Mutating a nanobody against a YafQ family toxin

An arginine on the first strand of the target, its charged tip carried on a long hydrocarbon stem, marked the site examined here. The target was a type II toxin-antitoxin system YafQ family toxin from Pseudomonadota, and the binder was a nanobody. All structures and effects on binding were computed, not measured.

Target sequence: MRTIKRSSQFKTDYKRELKGSHAKTLDADLRAAITLLASDSQLPEHYREHALTRNWGAAGDIHIHPDLVLIYAKPVDKGKGHKDLQILRLERIGSHSDLKL

Starting nanobody sequence: QVQLVESGGGSVQAGGSLRLSCAASGYTYKIFAFGWFRQAPGKEREGVAALDVPGGNRYYADSVKGRFTVSLDNAKNTVYLQMNSLKPEDTALYYCAALGLDADWDDDDFGKNYWGQGTQVTVSA

Modelled complex:
């Protein structure tokens, strides 16, 4: 189970989405996505995982809804080899337009 | 903080069943996910099962799907792993893990992981 970290941009994105069209389900949707990602579980087909860079391990995006995208990273363990250093970083959340995708 | 204590490990013959328990204590209202992991000697730790709270979705590794069931008793803050049709390859040290939100953390930390000490499961042919 990976430790969860957030970017400062994710925090701003999240506050925006609390006022958006997905606000009612946002926390439940995020908990489900984070549980799968932090446990390194197989993702549902509709999430369409996409690796953004190989230099950082598994980085990508998932579509929680057709126009609600979570951008994340799974940084490589930097030499400690300890499970406490396995990280899931939440980078961005929002629509394709808000994230300029 | 959160403490996790596993129990229910032991020895069983192939085809047998065991139920593991993971009792959570401390600031347990912050937990939003549990997971079961296992590590056999000389192998990497692997995920076995996970669930999100309050008892939403359940996830399983392909190697245990249909044989293992994860469940949560919210009133006792205890997660269970029911292991049926056990095979020798299920022999491992089994760990419970949790993800919790911690309001006392700085801006870079959203969720903290917690791990139990592990409980041994041995399946003989």

Residues are numbered sequentially along each chain, with no antibody scheme. Initially, the binder's CDR3 lay along target residues M1 to R6, framework residues F37 and W115 met target M1, and CDR1 and CDR2 rested on the helix bearing target R31 to L36. Every mutation below was made in the binder, on the best design so far, called the parent sequence.

1. The verdict on F34→N, D52→W and F110→L was a probable large loss in predicted affinity. In the parent, F34 of CDR1 had grazed target M1, D52 of CDR2 had lain against target T35, and F110 of CDR3 had covered target I4 and R6. The variant had no reliable pose, so the responsible mutation could not be identified.

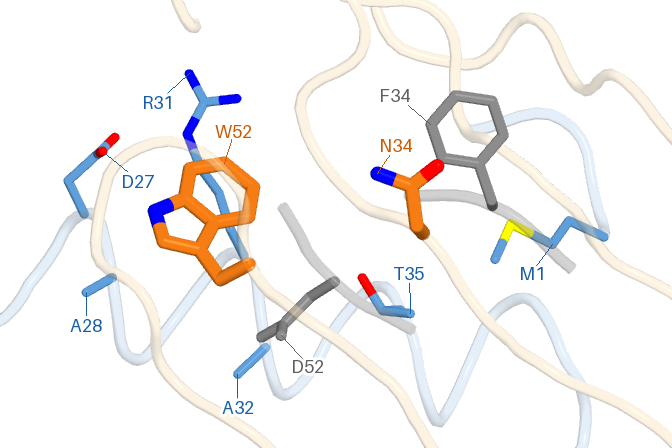
D52→W and F34→N near target M1, R31 and T35, with old side chains gray, new ones orange and target residues blue. Dashes in these pictures mark polar contacts in a single prediction; the description keeps to bonds found in a majority of the models.

2. After A33→F, V53→E and F110→E, predicted binding deteriorated sharply. A33 of CDR1 had sat against target T35, where a ring may have been too bulky, while V53 of CDR2 had made no lasting contact. With no credible pose, neither that crowding nor the new charges could be assessed.

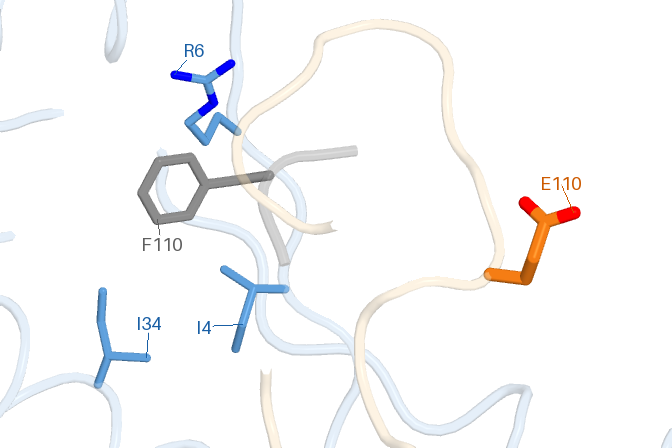
F110→E, overlaid on the parent's pose, with target I4, R6 and I34.

3. By the model's reckoning, the D107→P, F110→W variant was a weaker binder than the parent. D107 of CDR3 had only brushed target R6. Proline restricts a loop and tryptophan needs more room than phenylalanine, but the pose was too uncertain to show whether either mattered.

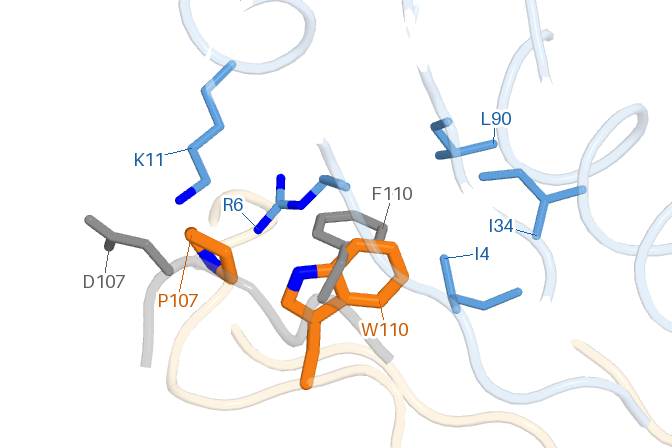
F110→W and D107→P with target I4, R6 and K11.

4. Given A50→T, L99→Y and F110→V, predicted binding dropped. A50 of CDR2 had skimmed target T35 and S39, and L99 of CDR3 had fitted against target M1 and I4. Enlarging both while shrinking residue 110 may have spoiled the fit, although no dependable pose emerged.

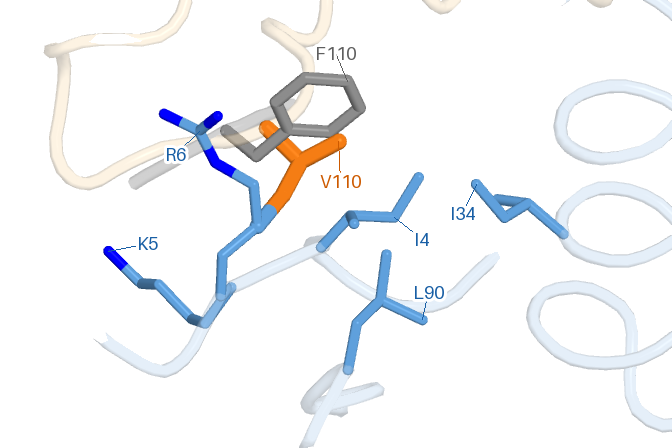
F110→V beside target I4, K5 and R6.

5. With D107→S and N113→A, both in CDR3, predicted binding improved greatly. N113 had hydrogen-bonded to target T3 and the backbone of target M1. Alanine instead nestled against both and bonded to T3 through its own backbone, while binder A97 gained contact with M1. S107 formed a backbone hydrogen bond to target R6, which aspartate had hardly reached. Smaller side chains plausibly let the loop settle closer, and the pair entered the parent sequence.

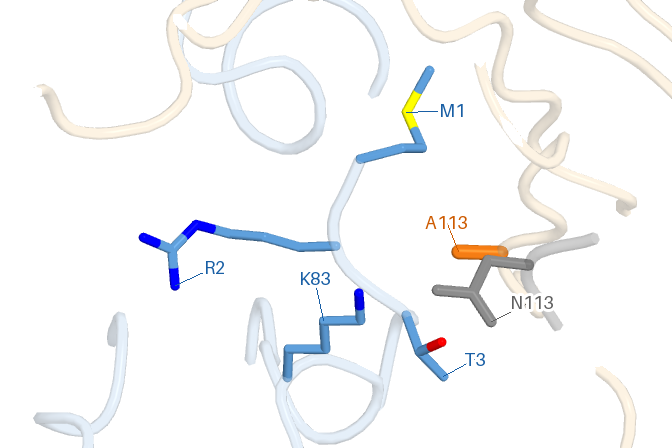
N113→A with target M1, R2 and T3.

6. The reading for L101→I, F110→L and A113→V, all in CDR3, was a probable large loss in computed affinity. Residue 101 left target R31, whereas L110 still covered target I4 and R6. V113 lost alanine's hydrogen bond and close packing, and binder A97 parted from target M1, suggesting that a branched side chain at 113 held the chains apart.

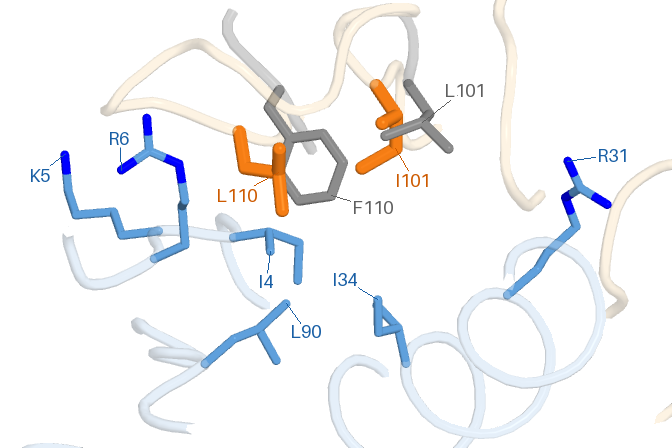
F110→L and L101→I with target I4, R6 and R31.

7. Following S107→G and G111→D in CDR3, modelled binding deteriorated severely. S107 had made a backbone hydrogen bond to target R6, and G111 had paired backbone to backbone with target I4. Added flexibility at 107 or a charged side chain at 111 could have disturbed this arrangement, but no trustworthy pose was available.

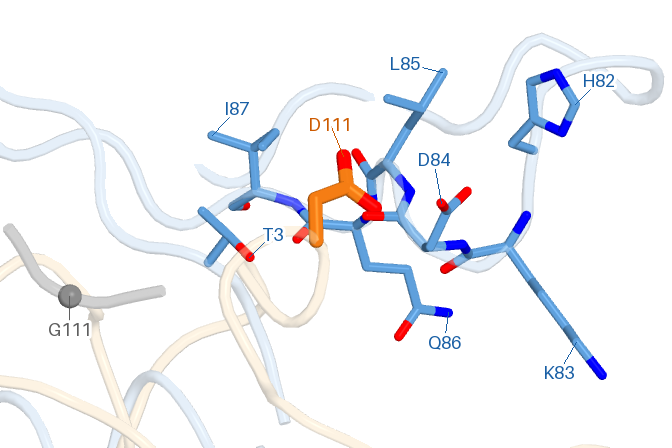
G111→D, overlaid on the parent's pose, near target T3, D84 and Q86.

8. The model rated the L101→F, D109→L, F110→E variant a stronger binder than the parent. Residue 101 moved from target R31 to I4. Where D109 had made no stable contact, leucine lay against target F10, K11 and Y14, whose rings and hydrocarbon stem suit a nonpolar partner. E110 gave up target I4, rested along the basic K5 and R6, and hydrogen-bonded to the R6 backbone. Binder P54, D106 and S107 gained contacts with target R31, Y14 and K11, respectively. Glutamate at 110 had also appeared in variant 2, so its value may have depended on its neighbors. All three mutations were carried forward.

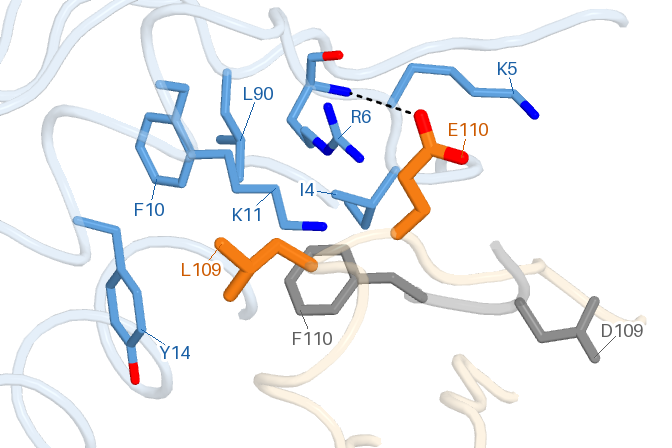
F110→E and D109→L with target K5, R6, F10, K11 and Y14.

9. With F32→H, R58→T and D108→P, predicted binding fell. F32 of CDR1 had covered target R31 and I34, but the more polar histidine only grazed R31 and T35. Residue 58 of CDR2 stayed clear of the target. D108 of CDR3 had held target R6 by a salt bridge and a backbone hydrogen bond; proline lost both and made a backbone bond to target R31 instead.

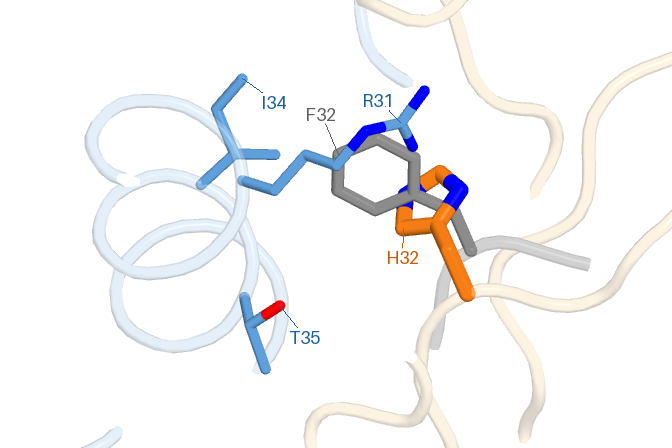
F32→H beside target R31, I34 and T35.

10. Under D52→I and D108→P, predicted binding suffered badly. Isoleucine kept aspartate's contact with target T35 and added A32, but binder Y59 lost T35. P108, having neither a charge nor a backbone NH, merely brushed target R6. The extra nonpolar contact apparently could not offset these losses.

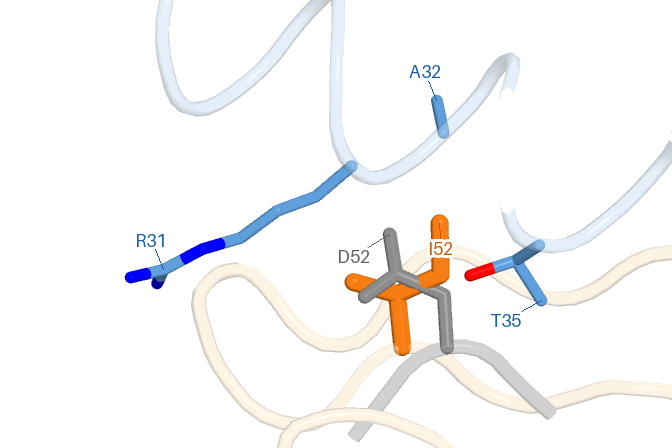
D52→I with target R31, A32 and T35.

11. For G55→S and D108→P, the prediction was a probable large loss in affinity. Residue 55 of CDR2 had no persistent target contact in either form, while residue 108 lost its hold on target R6. Binder F32, F101 and W105 also parted from target I34, I4 and D27, respectively. Proline was the likelier cause, though an indirect effect of serine remained possible.

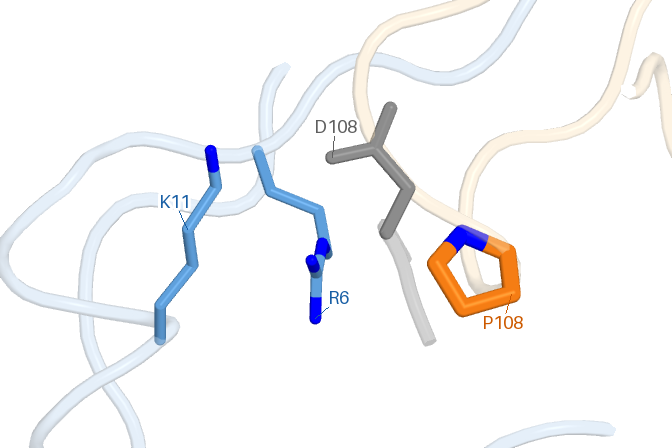
D108→P near target R6 and K11.

12. After F32→H and D108→P, computed binding deteriorated. H32 hydrogen-bonded to target R31 but left I34, and P108 lost target R6, which binder S107 picked up. Binder F101 and W105 lost packing as L109 reached target L30 and I34. The result resembled variant 9, suggesting that R58→T had mattered little there.

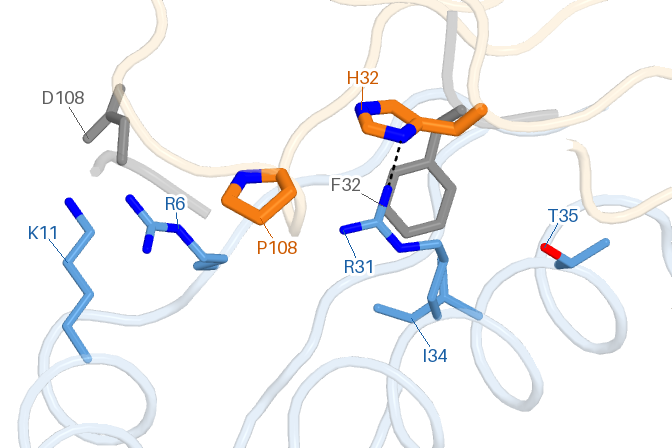
F32→H and D108→P with target R6, R31 and I34.

13. By the model's estimate, the P54→A, S107→R variant was about as good a binder as the parent, which was retained. Alanine in CDR2 preserved proline's contact with target R31. R107 lost serine's backbone hydrogen bond to target K11, and binder A33, L109 and A113 each gave up an interaction. The contacts did not explain the level outcome.

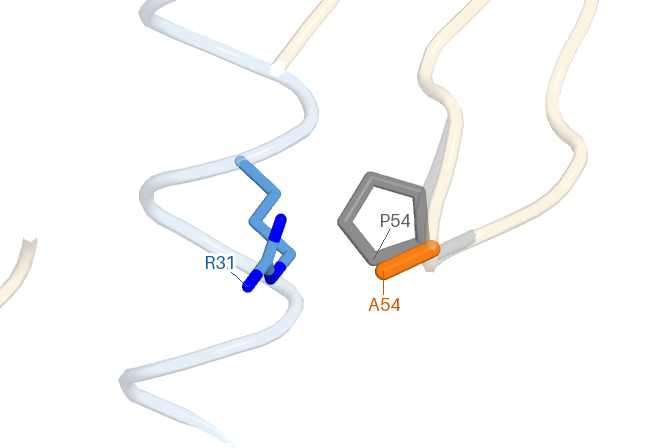
P54→A beside target R31.

14. Given D52→I, A103→D and D108→P, modelled binding dropped steeply. I52 again met target A32 and T35, and residue 103 of CDR3 remained out of contact. P108 lost target R6 and the pose shifted, with binder F101 moving from target I4 to R31. Aspartate at 103 thus did not rescue the pair from variant 10.

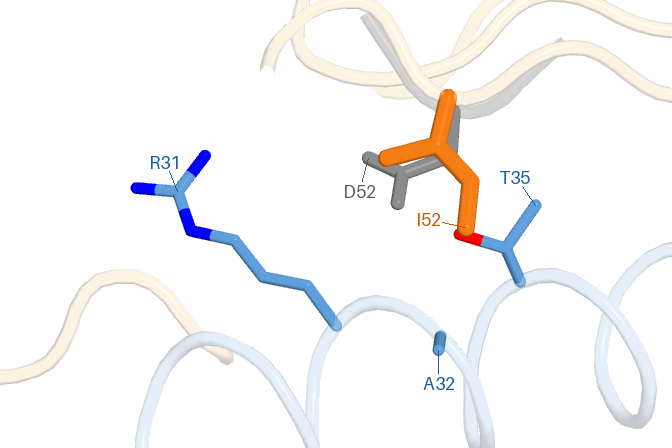
D52→I near target R31, A32 and T35.

15. With D52→Y and D108→Y, predicted binding suffered. Y52 spread from target T35 onto R31 and A32 and hydrogen-bonded to the A28 backbone, while binder P54 and Y59 lost helix contacts. Y108 abandoned target R6, only skimming Y14, D27 and R31. Since tyrosine retains a backbone NH, the missing carboxylate offered an explanation common to both substitutions at 108.

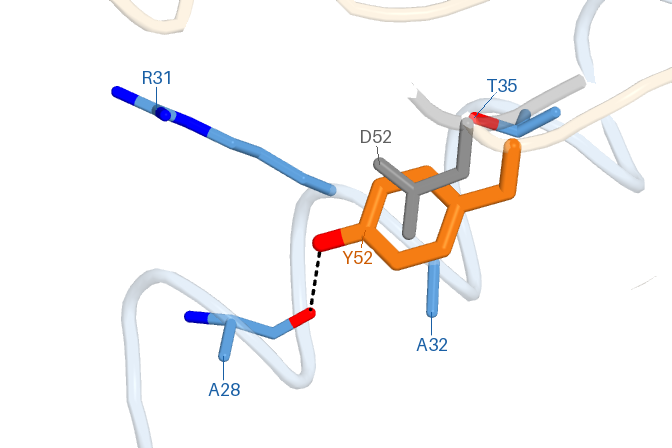
D52→Y with target A28, R31, A32 and T35.

16. The assessment of P54→A, S107→L and G111→I was a probable large loss in predicted affinity. A54 left target R31. L107 exchanged a backbone bond to target K11 for one to R6 and leaned on target Y14 and K15. I111 kept the backbone pairing with target I4 and packed against it, but binder L99 and F101 both lost I4, as though the new side chain had displaced them.

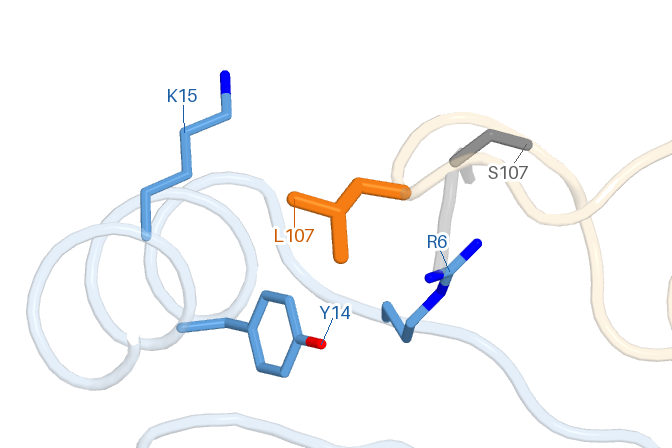
S107→L with target R6, Y14 and K15.

17. Following S107→T and E110→D, predicted binding deteriorated. T107 lost the backbone bond to target K11, and binder L109 also left that lysine. D110 kept glutamate's charge but made only glancing contact with target I4, K5 and R6, losing the hydrogen bond. Being one methylene shorter, it probably lacked the necessary reach.

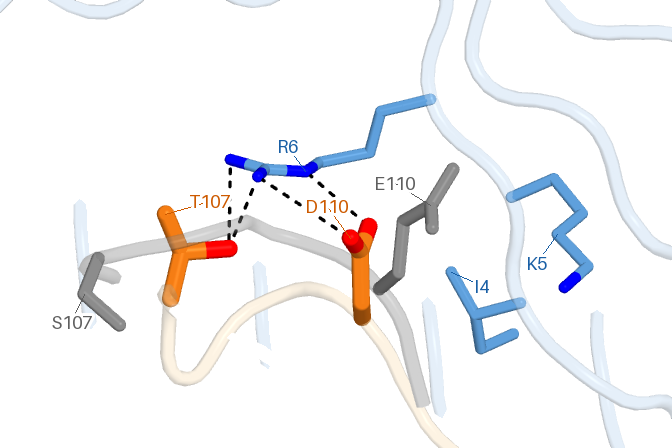
E110→D and S107→T with target I4, K5 and R6.

18. The model judged the A33→N, E110→F variant a far weaker binder than the parent. N33 added a hydrogen bond to target T35, while binder D52 left T35 for a salt bridge with target R31. F110 lost the bond to the target R6 backbone and returned to target I4, which binder F101 vacated. The two rings may have competed for I4, although asparagine could equally have been responsible.

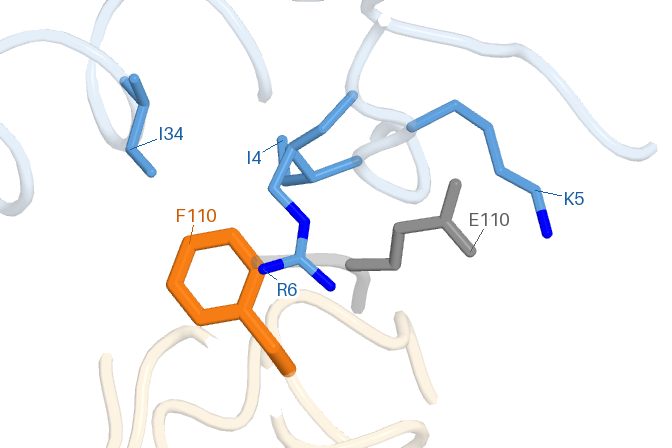
E110→F with target I4, K5 and R6.

19. Given Y59→H and D106→G, computed binding dropped. The smaller ring in CDR2 kept target L36 but lost T35. Glycine in CDR3 removed a negative charge close to target D27, yet also gave up packing on target Y14. Binder S107, D108 and L109 each lost an interaction, so a looser loop may have outweighed any relief of repulsion.

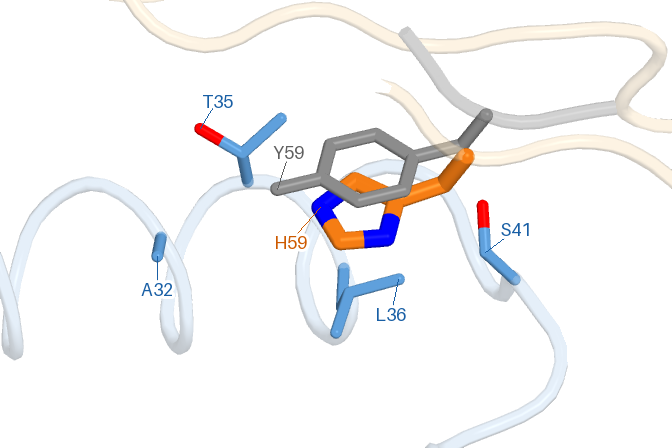
Y59→H with target T35 and L36.

The best design overall was variant 8, which carried L101→F, D107→S, D109→L, F110→E and N113→A. It was predicted to bind far better than the starting nanobody, with a moderately confident interface.

Final nanobody sequence: QVQLVESGGGSVQAGGSLRLSCAASGYTYKIFAFGWFRQAPGKEREGVAALDVPGGNRYYADSVKGRFTVSLDNAKNTVYLQMNSLKPEDTALYYCAALGFDADWDSDLEGKAYWGQGTQVTVSA

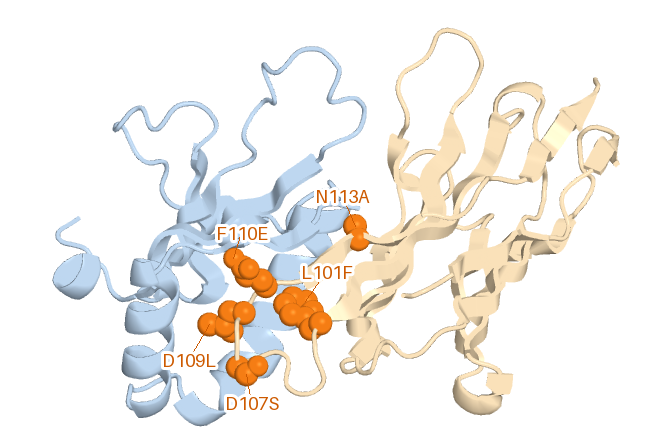
The final complex, with the target pale blue, the binder pale orange and side chains differing from the start as orange spheres.

The predictions favored a CDR3 lying close along the target's first strand, with glycine at binder position 111 pairing with target I4 and alanine at 113 against target M1 and T3. Target R6 was best served by aspartate at 108 for a salt bridge and glutamate at 110 to reach its backbone. Nonpolar side chains suited the remainder: binder L99 and F101 on target I4, L109 on target F10, K11 and Y14, and F37, A97 and W115 around target M1. On the helix bearing target R31 to L36, the original binder F32, A33, D52 and Y59 were never bettered.

The predictions argued against removing the acid at 108, shortening the one at 110, enlarging 111 or 113, and adding helix contacts at the expense of those along the strand. Because every variant combined mutations, these preferences were inferred from recurring patterns, and no single residue's contribution was established.